Designing a minibinder against a tetratricopeptide repeat protein

The target is a tetratricopeptide repeat protein from Streptomycetaceae, possibly a single domain of it. Its sequence is: MLGPNHPATLNSRSGLARWRGEAGDAAGAATAFAELLPDMVRVLGPDHPRTLTTRHRLAVWQGEAGEAAGAAGALTGLLPDMVRVLGPGHPDTLTARRDLAYWRQRSDGDA

The starting binder is a 77-residue pair of helices: PHITEEEFERKMAEFHERAKKIVKKMRKVKKELSKAIEEGKSEEEVLKLKREIQRLKEEFAKLLAEEEKVRKILDSQ

Backbone model:
Amino acid sequence: MLGPNHPATLNSRSGLARWRGEAGDAAGAATAFAELLPDMVRVLGPDHPRTLTTRHRLAVWQGEAGEAAGAAGALTGLLPDMVRVLGPGHPDTLTARRDLAYWRQRSDGDA
Amino acid sequence: PHITEEEFERKMAEFHERAKKIVKKMRKVKKELSKAIEEGKSEEEVLKLKREIQRLKEEFAKLLAEEEKVRKILDSQ
Repeated sequence: MLGPNHPATLNSRSGLARWRGEAGDAAGAATAFAELLPDMVRVLGPDHPRTLTTRHRLAVWQGEAGEAAGAAGALTGLLPDMVRVLGPGHPDTLTARRDLAYWRQRSDGDA
Repeated sequence: PHITEEEFERKMAEFHERAKKIVKKMRKVKKELSKAIEEGKSEEEVLKLKREIQRLKEEFAKLLAEEEKVRKILDSQ
């Protein structure tokens, strides 16, 4: 049964949101991921790996849109959940840790 | 209007492939622009590359509008 929260719809929205950011519209990508996240939480749950990935991508695009402190804050909150669910050595967890360091540095420079 | 799950997934895959092609071409043209500026190419050559980037952005905006229409059909059924 198709509906706005069907898993296939969620994957499609996520993919297009990513390409939107890659096309140079970081603010638009962040908006698209922010709209997607509550639906991911409702359908898959807050601890589902795809929900965590969506939080990660939202934070990155918020940072790319000029909100470095917001991105750093979001990643700070996300990282413990990724460690718990995926493990500290999981490639996605390592990438999120690297991105946190990146956005923290930019946040300090914006101060 | 009505759309099946199979038809929706096929259209979304087509949008994804179109978006991918546009972004790849945009990356290539942006790289060419950076190189042209570094090498001191003429203002006309630089402007031509900037116009191509703008055209690709407009093409991507049309893709987003088309996708939104398809998604709204799904949401309405």

The site runs from a target loop carrying G3, P4 and H6 along a helix bearing T9, S12, R13, L16, W19, R20, E22 and A23. Every structure and verdict here comes from prediction, with no affinity measured. Each trial is compared with the parent, the best design so far.

What happens with F8→L/K20→R/F60→S/E67→N? Binder F8 touches target L2 and T9, K20 lies against target W19, F60 covers target W19, R20 and A23, and E67 meets target L16. The predicted effect is negative, and no reliable pose emerges. Losing two aromatic rings may remove too much nonpolar surface, though no substitution can be blamed individually.

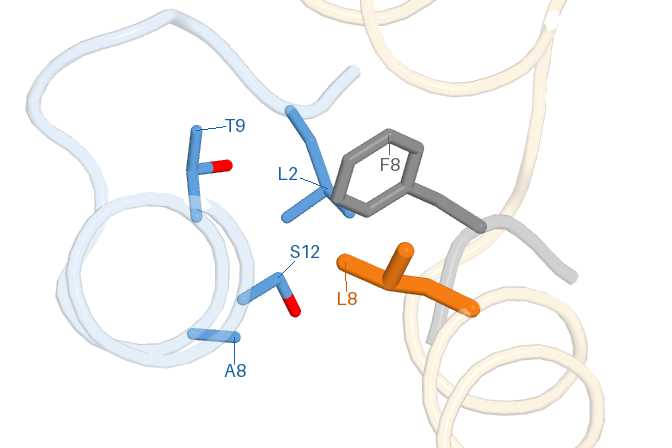
F8→L near target L2 and T9, with the old side chain gray, the new one orange and target residues blue. Each close-up shows one of several predicted models, with close polar atoms joined by dashes; only those that persist from model to model count as bonds in the text.

How does E9→Q/K20→M/V23→Y/L64→E fare? In the parent these positions touch, respectively, target A8, W19, the W19/E22/A23 patch, and L16 with R20. The set is strongly disfavored by the calculation, which cannot place the binder with confidence. Tyrosine may be too bulky for its patch, and glutamate may sit poorly against target L16.

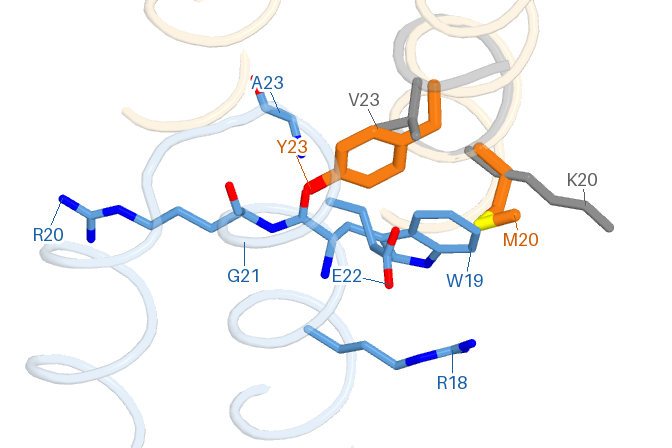
V23→Y/K20→M laid onto the parent's pose, near target W19, E22 and A23.

What does D75→A do alone? The aspartate, near the end of the binder's second helix, only grazes target P4. The predicted effect is strongly positive, and this becomes the parent. Alanine makes no lasting contact, but binder F8 gains target P4 and M12 moves from target S12 to R13, while H16 and M26 loosen against target W19 and A23. Removing a charge beside the loop, or steadying the helix, may let the binder settle differently.

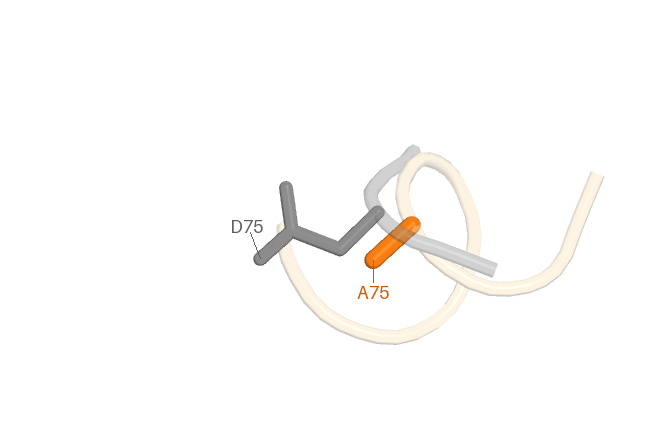
D75→A with the old binder laid onto the new pose, and no target residue near enough to draw.

Now what about E5→Q/A19→G/V23→A/L74→M? Binder E5 touches target L2 and G3, A19 rests on target W19, V23 meets target W19, E22 and A23, and L74 touches target P4. The calculation favors the set, and all four are carried forward. Q5 hydrogen-bonds to the target's G3 backbone, the new alanine still meets target W19 and A23, and G19 and M74 make only glancing contact. Binder K24 gains target W19 and F60 gains target L16, although K24's neighbor in the helix, R27, loses its salt bridge to target E22. Smaller side chains may let the helices close around the tryptophan.

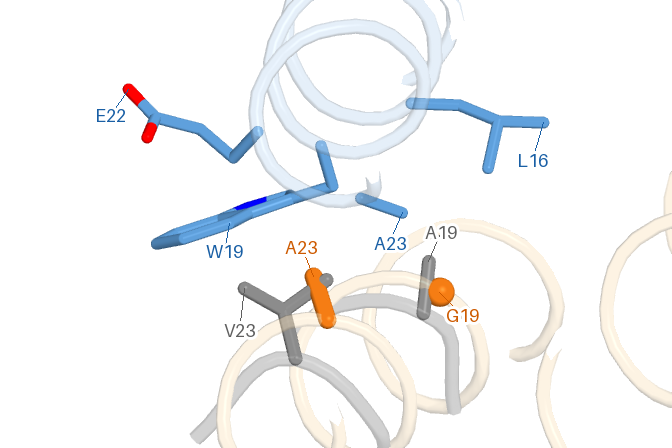
V23→A/A19→G beside target L16, W19, E22 and A23.

What follows from M12→L, where the methionine lies on target T9 and R13? The predicted effect is strongly negative. Leucine keeps T9 but loses R13, while binder M26 regains target A23. Both residues are hydrophobic, so the likely difference is shape: methionine's longer, flexible chain can reach along the arginine.

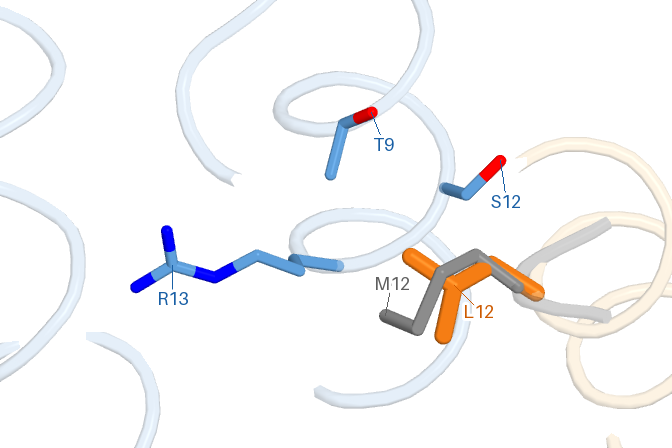
M12→L beside target T9, S12 and R13.

Consider K20→Q/A23→L/K30→W/F60→M: what would you expect? Binder K20, A23 and F60 all touch target W19, with F60 also spanning L16, R20 and A23, while K30 brushes target A23 and G24. The calculation strongly disfavors this variant and finds no dependable pose. Crowding at binder position 23 and loss of the F60 ring are both plausible causes.

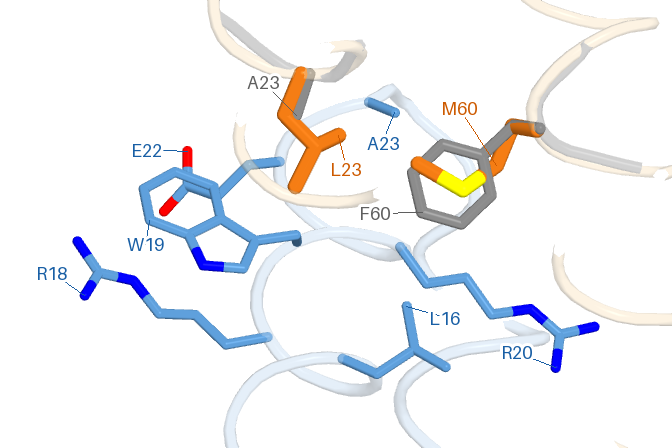
F60→M/A23→L laid onto the parent's pose, near target L16, W19, R20 and A23.

How about H16→Y/K20→D/M74→Y/S76→K? Binder H16 touches target S12 and G15 and hydrogen-bonds to W19. K20 also lies on that tryptophan, M74 skims the target loop, and S76 has no steady partner. The predicted effect is strongly negative, leaving the pose uncertain. One possibility is that short, charged aspartate cannot replace the lysine's hydrocarbon stretch against the ring.

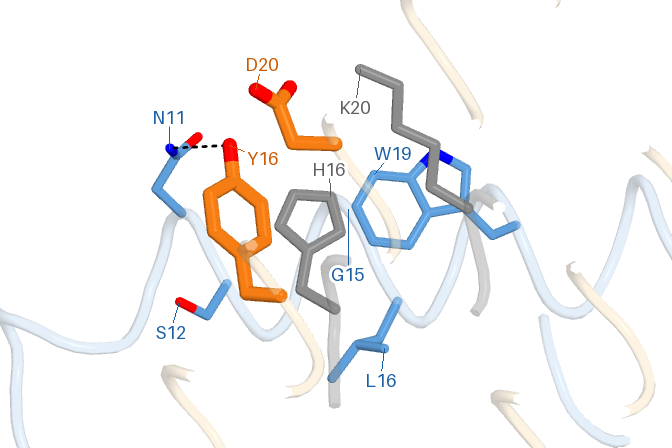
H16→Y/K20→D near target S12, G15 and W19.

What does M26→F bring to a position that only grazes target A23? It is disfavored by the calculation. The ring reaches target E22, A23 and G24, while binder K24 leaves target W19. These contacts do not clearly explain the result, but touching more of the target evidently need not improve the prediction.

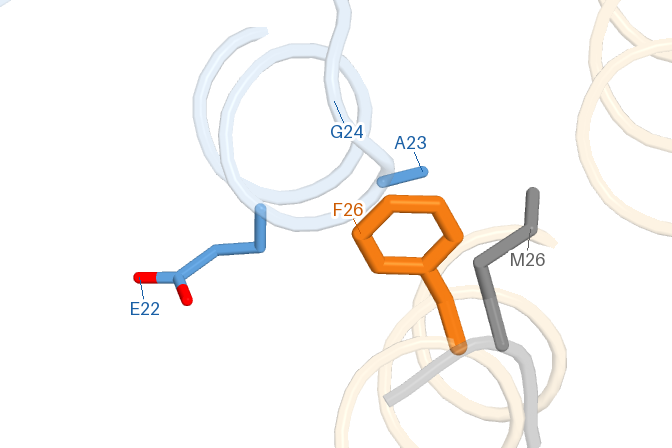
M26→F beside target E22, A23 and G24.

Where does H16→E/M26→I/R27→K/R55→K lead? Binder H16 still meets target S12, G15 and W19, M26 grazes target A23, and neither arginine holds a steady contact. The predicted effect is positive, and this set makes the new parent. K27 forms a salt bridge with target E22 and I26 settles on target A23. E16 keeps only target G15, K55 stays off the interface, and K24 loses target W19. The restored charge pair may outweigh the losses, though it is not tested alone.

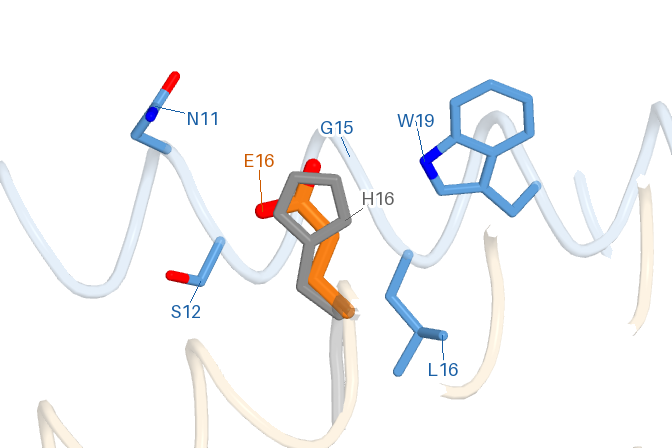
H16→E near target S12, G15 and W19.

What should F8→I/M12→R/E16→V/K20→I do? Along the first helix, these positions touch target P4 and T9, T9 and R13, G15, and W19, respectively. The variant is strongly disfavored by the calculation, with no trustworthy pose. Arginine could repel target R13, and three beta-branched residues could weaken the helix.

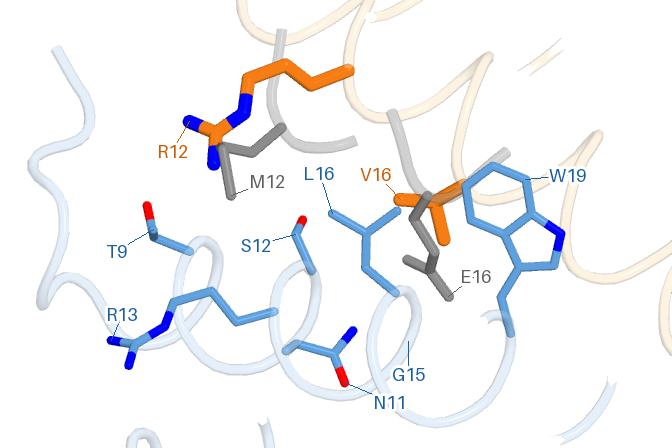
E16→V/M12→R near target T9, R13, G15 and W19.

And F8→L/K30→Q/F60→M/E67→K? Binder F8 sits on target P4 and T9, K30 skims target A23 and G24, F60 spans target L16 through A23, and E67 touches target L16. Here the predicted effect is strongly negative, and the binder's placement is unresolved. Methionine may not match the ring's broad coverage, and lysine adds positive charge to a helix facing target arginines.

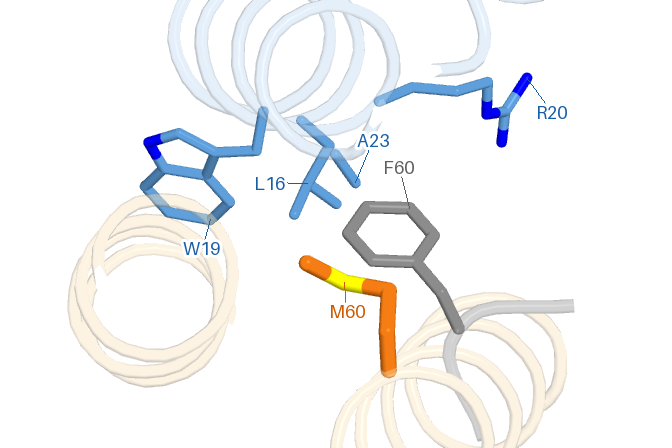
F60→M near target L16, W19, R20 and A23.

What comes of E16→W/K20→N/I26→M/K27→E? These binder positions meet target G15, W19, A23 and E22, respectively, the last through a salt bridge. The calculation strongly disfavors the set, and the pose shifts. W16 spreads over target N11, S12 and G15, but the other three lose steady contact, and binder Q5 and F8 lose their holds near the loop. New links from binder E9 to the target's L2 backbone and K30 to target E22 apparently cannot compensate. Reversing the charge opposite E22 probably contributes.

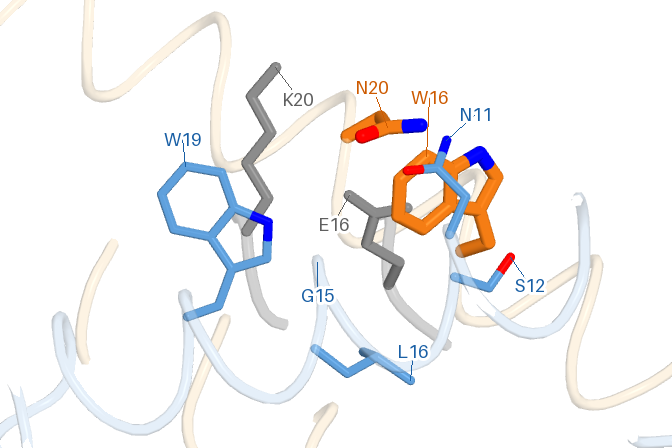
E16→W/K20→N near target N11, S12, G15 and W19.

What is the effect of P1→D/F8→Y/E32→K/S42→D? Of these, only F8 touches the target steadily, at P4 and T9. The predicted effect is neutral, so the parent stays. Tyrosine preserves both contacts, as a similar ring might, and the other positions remain off the interface.

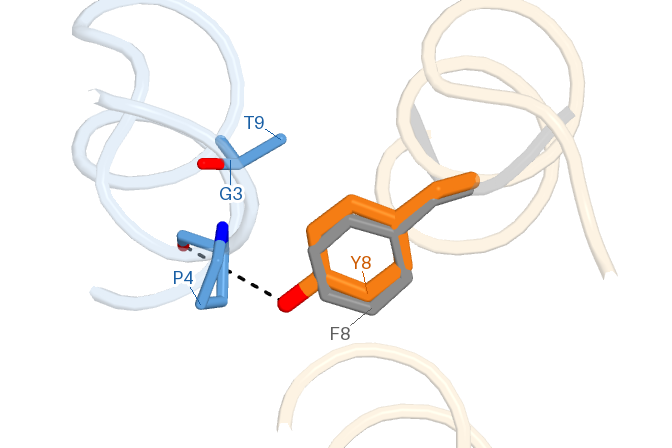
F8→Y beside target G3, P4 and T9.

How does the design respond to F8→A/E67→D/E68→K/M74→A? Binder F8 covers target P4 and T9, E67 touches target L16, M74 touches target G3, and E68 has no steady contact. The prediction is essentially unchanged, and the parent is kept. Alanine at 8 loses contact, alanine at 74 grazes target P4, D67 keeps target L16, and Q5 gains target L2. The F8 ring therefore looks dispensable, at least in this combination.

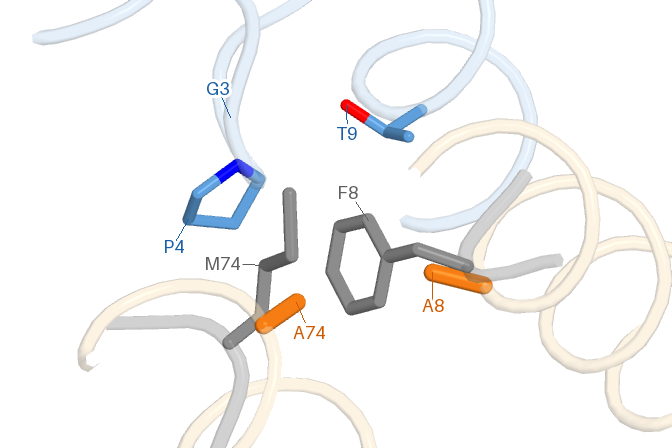
F8→A/M74→A near target G3, P4 and T9.

What about E9→Q/E16→Q/F60→A/M74→L? Binder E9 hydrogen-bonds to target H6, E16 and M74 touch target G15 and G3, and F60 covers the patch around target W19. The predicted effect is strongly negative, with no convincing pose. Three substitutions are conservative, so suspicion falls on the gap left at position 60, without proof.

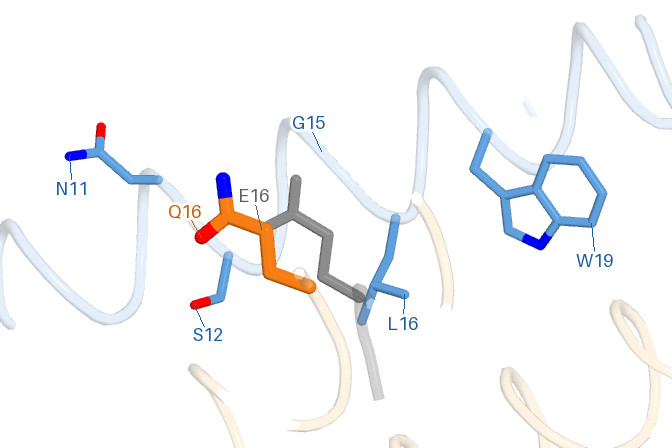
E16→Q near target S12, G15 and W19.

What does E67→R do on its own, where the glutamate lies against target L16? It is disfavored by the calculation. Arginine keeps that contact but comes close to target R13. Binder M12 loses R13 and Q5 loses its hydrogen bond, although E16 gains target S12, L16 and W19. Repulsion between the arginines is the likely cost.

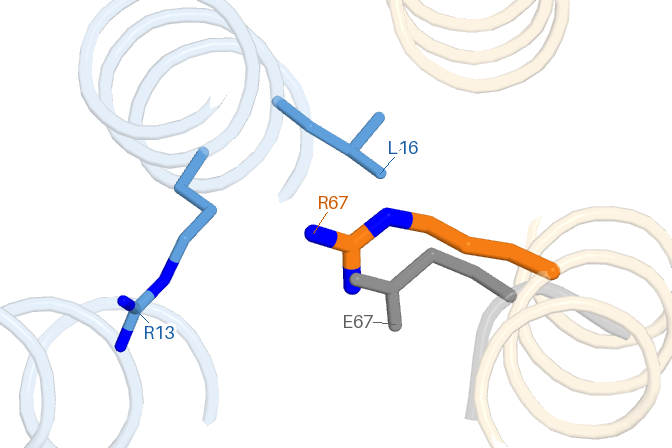
E67→R beside target R13 and L16.

How does M12→E/A13→E/G19→A/A23→I turn out? Binder M12 lies on target T9 and R13, A13 brushes target S12, G19 skims target L16 and W19, and A23 meets target W19, E22 and A23. The calculation strongly disfavors it and settles on no credible pose. Losing methionine's nonpolar reach and adding bulk beside the tryptophan could each contribute.

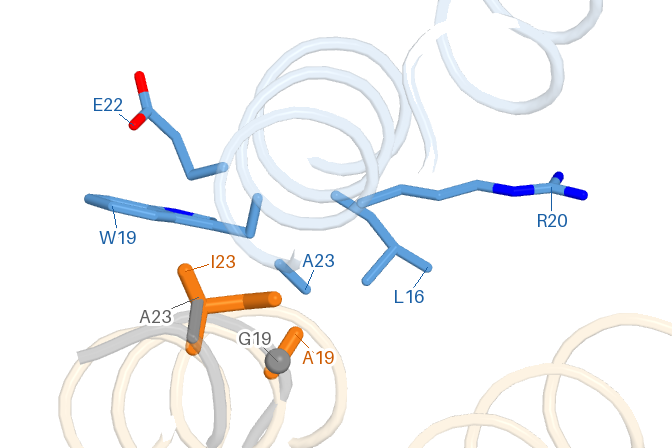
A23→I/G19→A laid onto the parent's pose, near target L16, W19, E22 and A23.

The best design combines D75→A, E5→Q/A19→G/V23→A/L74→M and H16→E/M26→I/R27→K/R55→K. The calculation strongly favors it over the start and models its interface confidently. Its sequence is: PHITQEEFERKMAEFEERGKKIAKKIKKVKKELSKAIEEGKSEEEVLKLKREIQKLKEEFAKLLAEEEKVRKIMASQ

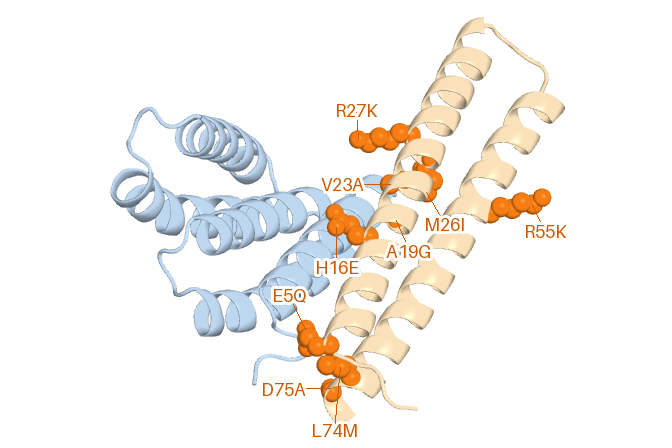
The final complex, with the target pale blue, the binder pale orange and side chains differing from the start as orange spheres.

What, then, does this target want? The predictions favor nonpolar cover over its L16, W19, R20 and A23, supplied by binder F60, L64 and the long chain of K20, with small residues at binder positions 19 and 23. Every variant replacing F60 or K20, or enlarging position 23, is disfavored, though always alongside other substitutions. The predictions also favor I26 on target A23 and K27 opposite target E22. At the loop, binder Q5 and E9 supply hydrogen bonds, while position 8 appears tolerant.

The firmest lessons come from single substitutions. The predictions favor flexible methionine over leucine at binder position 12, against target T9 and R13, and alanine over aspartate at 75. They argue against phenylalanine at binder position 26 and against arginine at 67, where an acidic side chain better suits the nearby target R13.